Interviewer: The target is precorrin-8X methylmutase: MKPQAIEDLSFSIIDAEAPAHDYDPATWSIIRRMIHSTADFDYASCVVVSPTAVTAGIQALQQGCTIITDTEMARMGIRKAPLKAFNSQVICRIQDPEVARIAEEKGITRAKAAVDQVADAYGTDIFVIGNAPTALLRIVELTAQGKLNPALVVGLPVGFVNAAESKAALRQTAIPHITNIGRKGGSPVAASVINALILLALGSTPHSGEMP

The starting minibinder is: MTPAEEKARRRRLGALQLKELEAQREHHMEILVYTMVMDAEDAGIGGDDEEGIDMDEVRRIAEAAFDQNAAAFLD

Modelled complex:
């Protein structure tokens, strides 16, 4: 079965089985793709979308932006062909030798150092966190200091240690964000948010006919 | 709790999270694979000239990305 047919079938199942909700269509298209990527209906109730996040994400993509991921898995999970149509791109600096040097020099994690490395060049772009609470906390910290002003943060770190806490910190900011409550997250679900936003950004006319 | 005991606890919790990730390996792998296939098709690879996408290479790349992410839970 081709990838599009698999997605269409999956979304049909998700729409039929989802608990009742009152999400607007654009927000539901994001959450539905998150459920698809995880096979987990908890995302129907635990996702938090800040008031401007969907609009901010669409506008950033359409204007040409860089999407910075904390993991290579998240970068690989984001569609690259449609990003070229927007003059947008996705990068991950976790394996950059300079990031390793910064991490050693400052005594911090590579994920946190990757945020520091990109802050000057990509400080108004999109950040996608699927693994590292330390990267997410650093984004929050640098924004509070006026050293970052992200267009959007997709904050979906996963795990028992600081993941839920870092997302709670993000939710207290004015940063446009898409995140969740609790320990769930991960690179696949973080990438799915961006793929949903890409489709929303492409589907601006009735001729497209496709809801993401 | 000592610093050593706290580090051991964090590592046990990381191992539990890794087990959860591995339980969903095939689902995550399929999503990565189809993302790469859709990008290749948009670029015209695997079109009507019957030259297929190198699925073995796509799977190797996806598996490497998954394994790299999984290893982070043990660090």

Designer: All structures and binding outcomes here are computed predictions, not measurements.

Interviewer: Should I prioritize D39→I/F73→T when choosing which binders to make?

Designer: No, predicted binding falls sharply. In the starting design, binder D39 forms a salt bridge with target R79 and hydrogen bonds to the backbone of K80 and A81, while binder F73 rests against target V158. Isoleucine cannot make those polar bonds, and threonine offers less hydrophobic surface. Either loss could matter, but the variant has no reliable modelled pose.

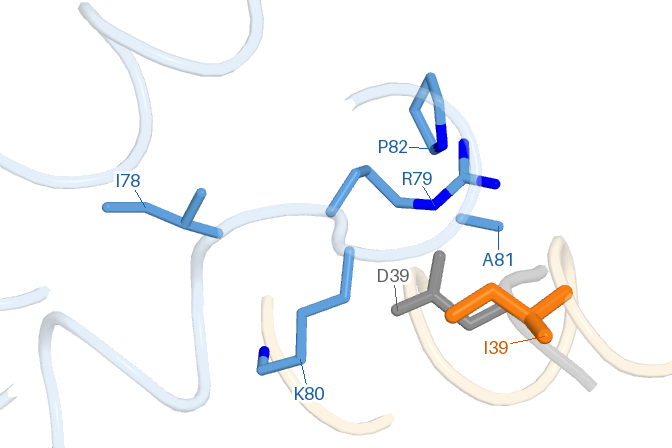
D39→I overlaid on the earlier pose near target R79, K80 and A81, with the old side chain gray, the new one orange and target residues blue. In every panel, a dashed line is a polar contact in that particular model; the text follows the consensus of the predictions, so the two can differ.

Interviewer: Is binding enhanced by Q68→S?

Designer: No, it is predicted to be essentially unaltered. Serine keeps the hydrogen bond to target Q95 without glutamine's packing, so that packing seems dispensable. Elsewhere, binder Y34 loses its hydrogen bonds to target E7 and H36 and picks up I6. The starting design remains the current lead.

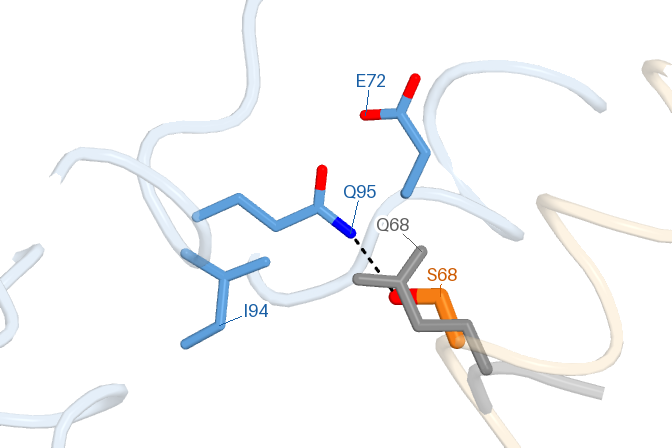
Q68→S beside target E72, I94 and Q95.

Interviewer: I'm deciding whether to order D39→R/F73→I. Does it bind better or worse than the current lead?

Designer: Much worse, by prediction, and no dependable pose emerges. Arginine puts a positive charge where aspartate pairs with target R79, so repulsion is plausible. The binder also loses its aromatic ring against target V158, and this step cannot separate the effects.

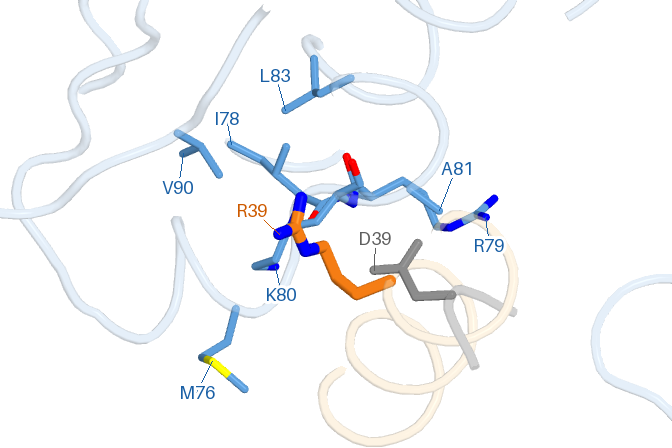
D39→R overlaid on the earlier pose near target R79, K80 and A81.

Interviewer: What happens when the binder carries L21→F/Y34→H?

Designer: Predicted binding improves greatly, and this becomes the current lead. On the binder's first helix, L21 has no steady target contact, whereas F21 reaches target M73, a good partner for an aromatic ring. Binder H34 sits against target P3 and I6, giving up tyrosine's hydrogen bonds to E7 and H36. The new methionine contact may explain the gain, but neither substitution is tested alone.

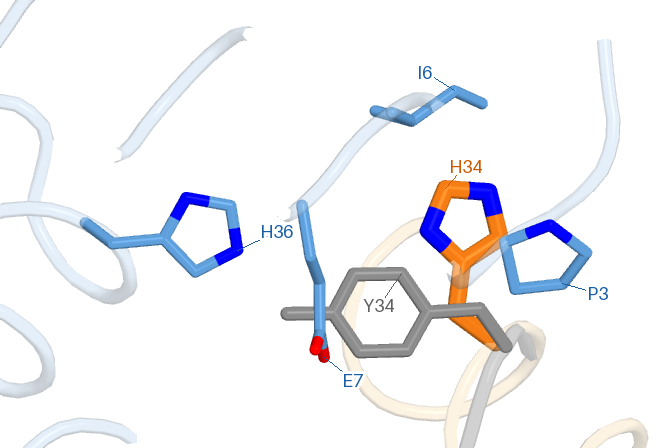
Y34→H among target P3, I6, E7 and H36.

Interviewer: Can you tell me whether F73→V damages the interface?

Designer: Yes, binding is expected to suffer badly. In the current lead, F73 on the binder's second helix lies against target N131 and V158, while valine only grazes N131. With just one substitution involved, this suggests that the position needs reach as well as hydrophobicity.

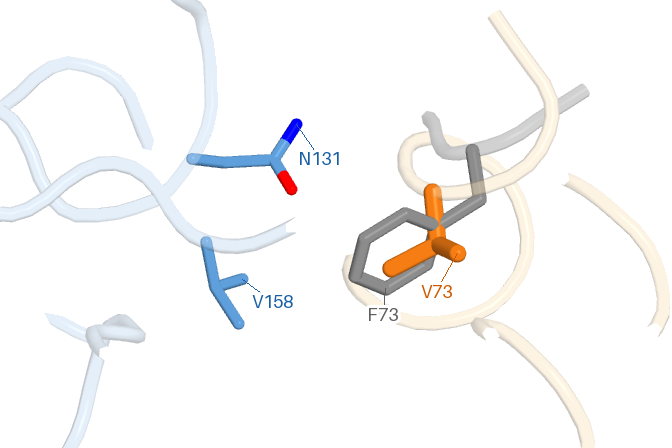
F73→V beside target N131 and V158.

Interviewer: Pick the word for binding with R10→K: stronger or weaker?

Designer: Neither; the predictions are about equal, so R10 stays. Both side chains lean on target V161, probably through the hydrocarbon stretch that arginine and lysine share.

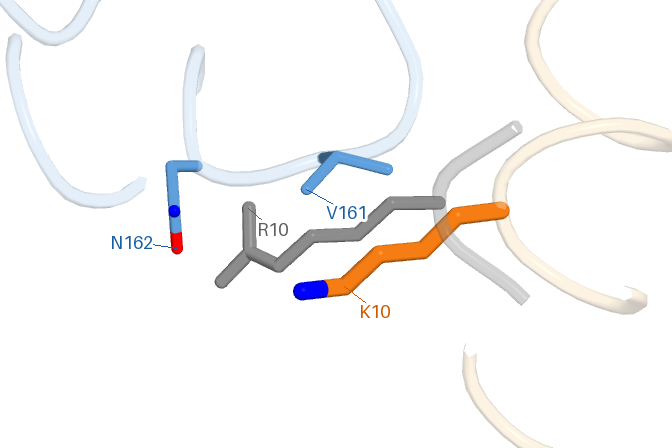
R10→K near target V161 and N162.

Interviewer: Should L32→W/M38→W be a priority?

Designer: No, computed binding falls steeply. Binder L32 fits against target M73 and M76, and binder M38 against target P3 and R79. Tryptophan may be too bulky at one or both sites, though without a trustworthy pose for the variant, crowding is only an inference.

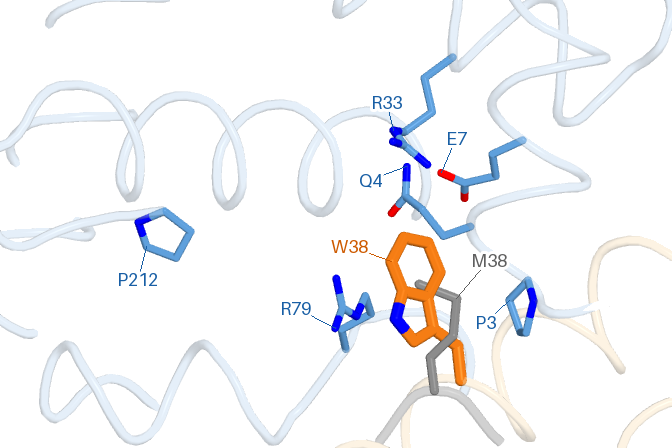
M38→W near target P3, Q4, E7 and R79.

Interviewer: Does Q17→T enhance binding?

Designer: Yes, modelled binding is enhanced, and T17 joins the current lead. Glutamine touches target G159 and F160; threonine contacts V158 in the same loop, and binder E20 gains a salt bridge with target R183. A short, branched side chain with a methyl group plausibly suits that valine.

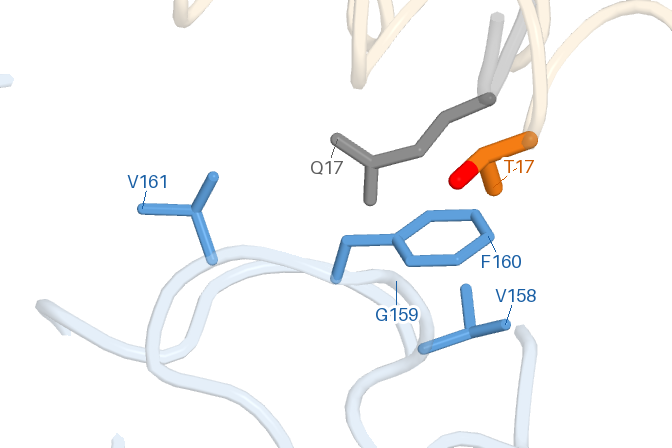
Q17→T along target V158, G159, F160 and V161.

Interviewer: If I order F66→I/A72→L, should I expect better or worse binding?

Designer: Better; predicted binding improves, and both substitutions carry forward. Binder F66 only brushes target M73, while isoleucine settles against it. Binder A72 hardly reaches target N131, while leucine engages both T71 and N131. The second helix appears to fit more closely, though either change could be responsible.

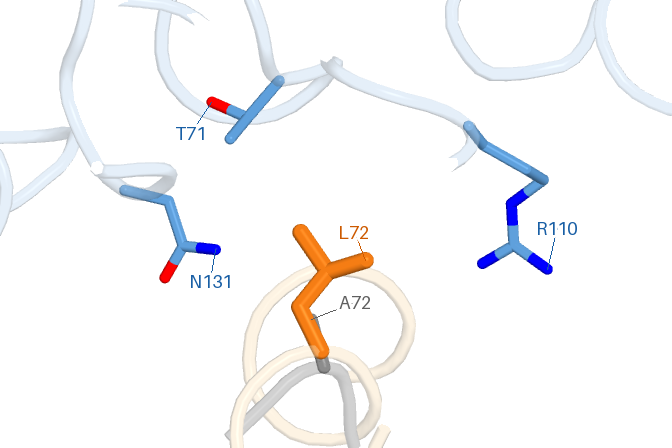
A72→L near target T71, R110 and N131.

Interviewer: What happens to binding with F21→I/Q68→N?

Designer: It deteriorates in the prediction. Binder I21 loses phenylalanine's contact with target M73 and merely skims V158. Binder N68 loses the hydrogen bond to target Q95. Serine keeps that bond in the earlier step, so shortening alone seems an insufficient explanation. Either loss may contribute, and the current lead stands.

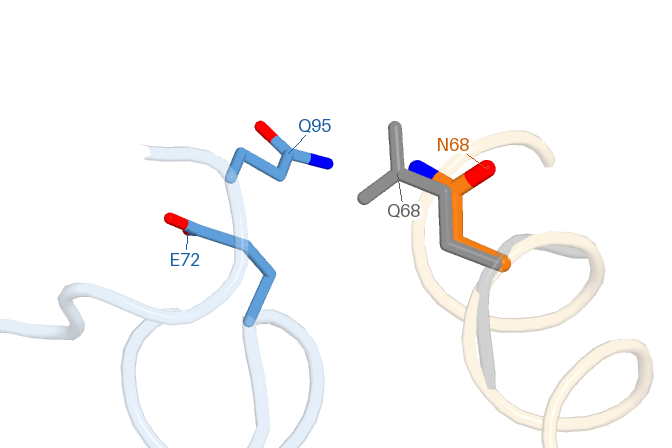
Q68→N beside target E72 and Q95.

Interviewer: Would N69→L/L72→Q damage the interface?

Designer: Yes, predicted binding suffers greatly. Binder L69 touches target T71, M73 and N131, but cannot reproduce asparagine's hydrogen bond to target S187. Binder Q72 replaces leucine's packing with glancing contacts at target I94 and N131. The added packing at position 69 apparently cannot offset the combined losses, which extend to the first helix.

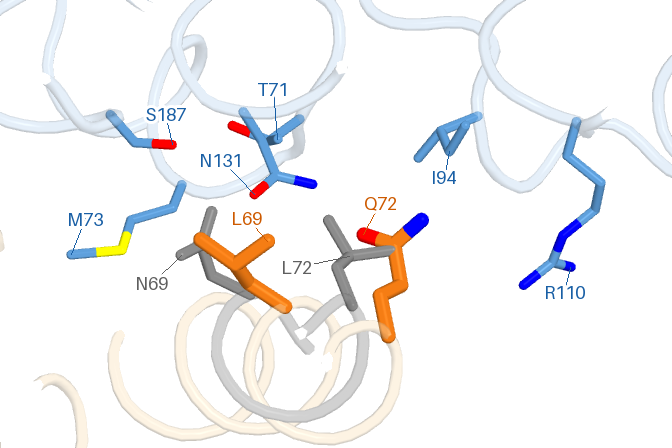
N69→L/L72→Q among target T71, M73, N131 and S187.

Interviewer: Stronger or weaker with R10→L/H34→W?

Designer: Neither; computed binding is about equal, and neither substitution is kept. Binder L10 still meets target V161. Binder W34 retains packing with target P3 and E7 and adds I6, but loses histidine's hydrogen bond to the P3 backbone. Both sites may be tolerant, or the effects may cancel.

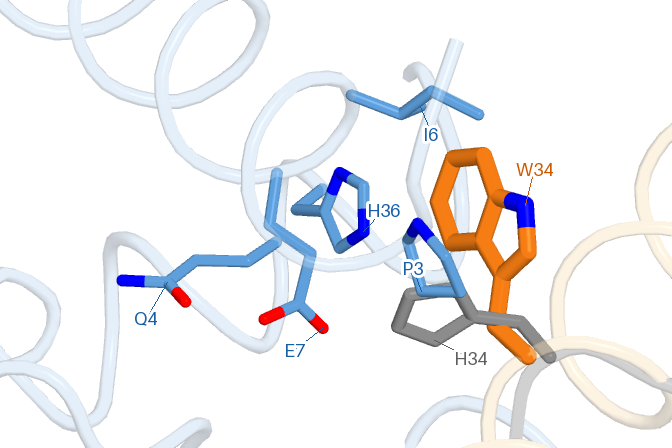
H34→W near target P3, I6 and E7.

Interviewer: Should I put T35→V/I45→E high on my list?

Designer: There is no particular reason to; predicted binding is about the same, and the current lead stays. Valine resembles threonine in shape and keeps its contacts with target G77 and R79, suggesting the hydroxyl matters little. Binder position 45 lies in a loop, without steady target contact in either form.

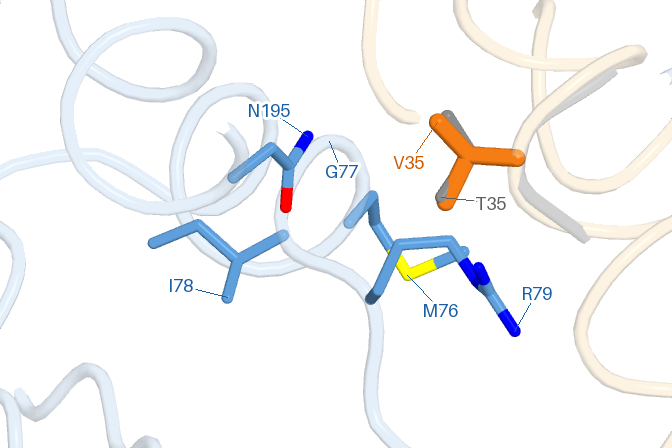
T35→V beside target G77 and R79.

Interviewer: Is binding enhanced by E20→D/M38→Q?

Designer: No, it is essentially unaltered in the prediction, so the pair is left out. The shorter binder D20 loses the salt bridge to target R183, and binder Q38 keeps target R79 but loses P3. The contacts don't explain why these losses cost so little.

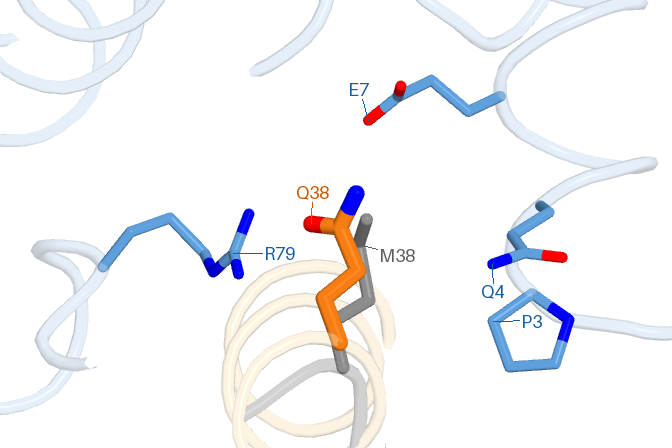
M38→Q near target P3 and R79.

Interviewer: I'm considering ordering A65→G/N69→S. Better or worse than the current lead?

Designer: Worse; expected binding drops. Glycine removes the methyl group that binder A65 places against target M73 and M76, and may also loosen the helix. Binder S69 still touches target M73 but loses the hydrogen bond to S187. Both variants at position 69 lose that bond and fare worse, although each carries another substitution.

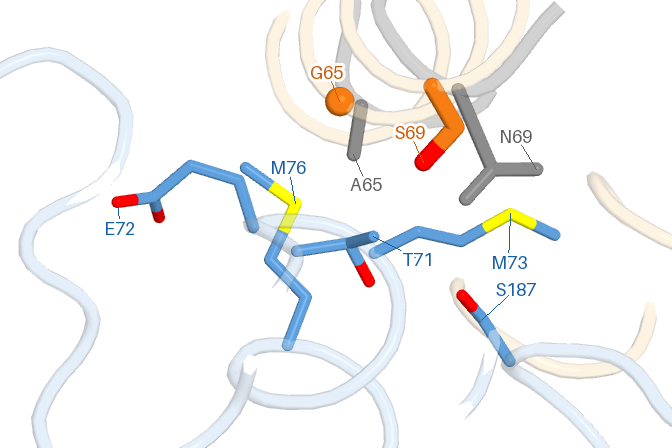
A65→G/N69→S near target M73, M76 and S187.

Interviewer: Which design ranks best overall?

Designer: The one carrying Q17→T/L21→F/Y34→H/F66→I/A72→L. It is predicted to bind far better than the start, with a confidently modelled interface.

Its sequence is: MTPAEEKARRRRLGALTLKEFEAQREHHMEILVHTMVMDAEDAGIGGDDEEGIDMDEVRRIAEAAIDQNAALFLD

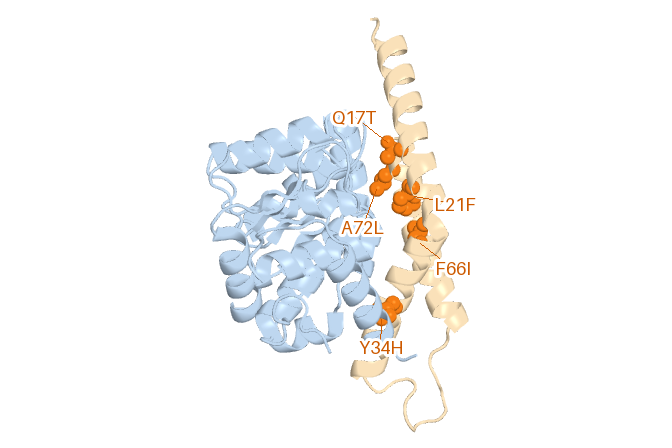
The whole final complex, with the target pale blue, the binder pale orange and side chains that differ from the start as orange spheres.

Interviewer: What does this target want from a binder?

Designer: The predictions favor nonpolar packing around target M73 and M76, supplied by binder F21, L32, M36, A65 and I66. At target V158, they favor the binder's large aromatic F73 and compact T17, each supported by a single substitution. Binder L72 adds a longer aliphatic side chain against target T71 and N131.

The favored polar contacts are binder D39 with target R79 and the neighboring backbone, binder N69 with target S187, and a hydrogen bond from binder position 68 to target Q95. Their importance is inferred from paired substitutions. Binder positions 10, 20, 34, 35 and 45 look more forgiving, and position 38 appears to accept glutamine.

The predictions argue against shrinking binder F73 and, less directly, against a hydrophobic or positive residue at 39, tryptophans at 32 and 38 together, glycine at 65, or giving up the hydrogen bond at 69.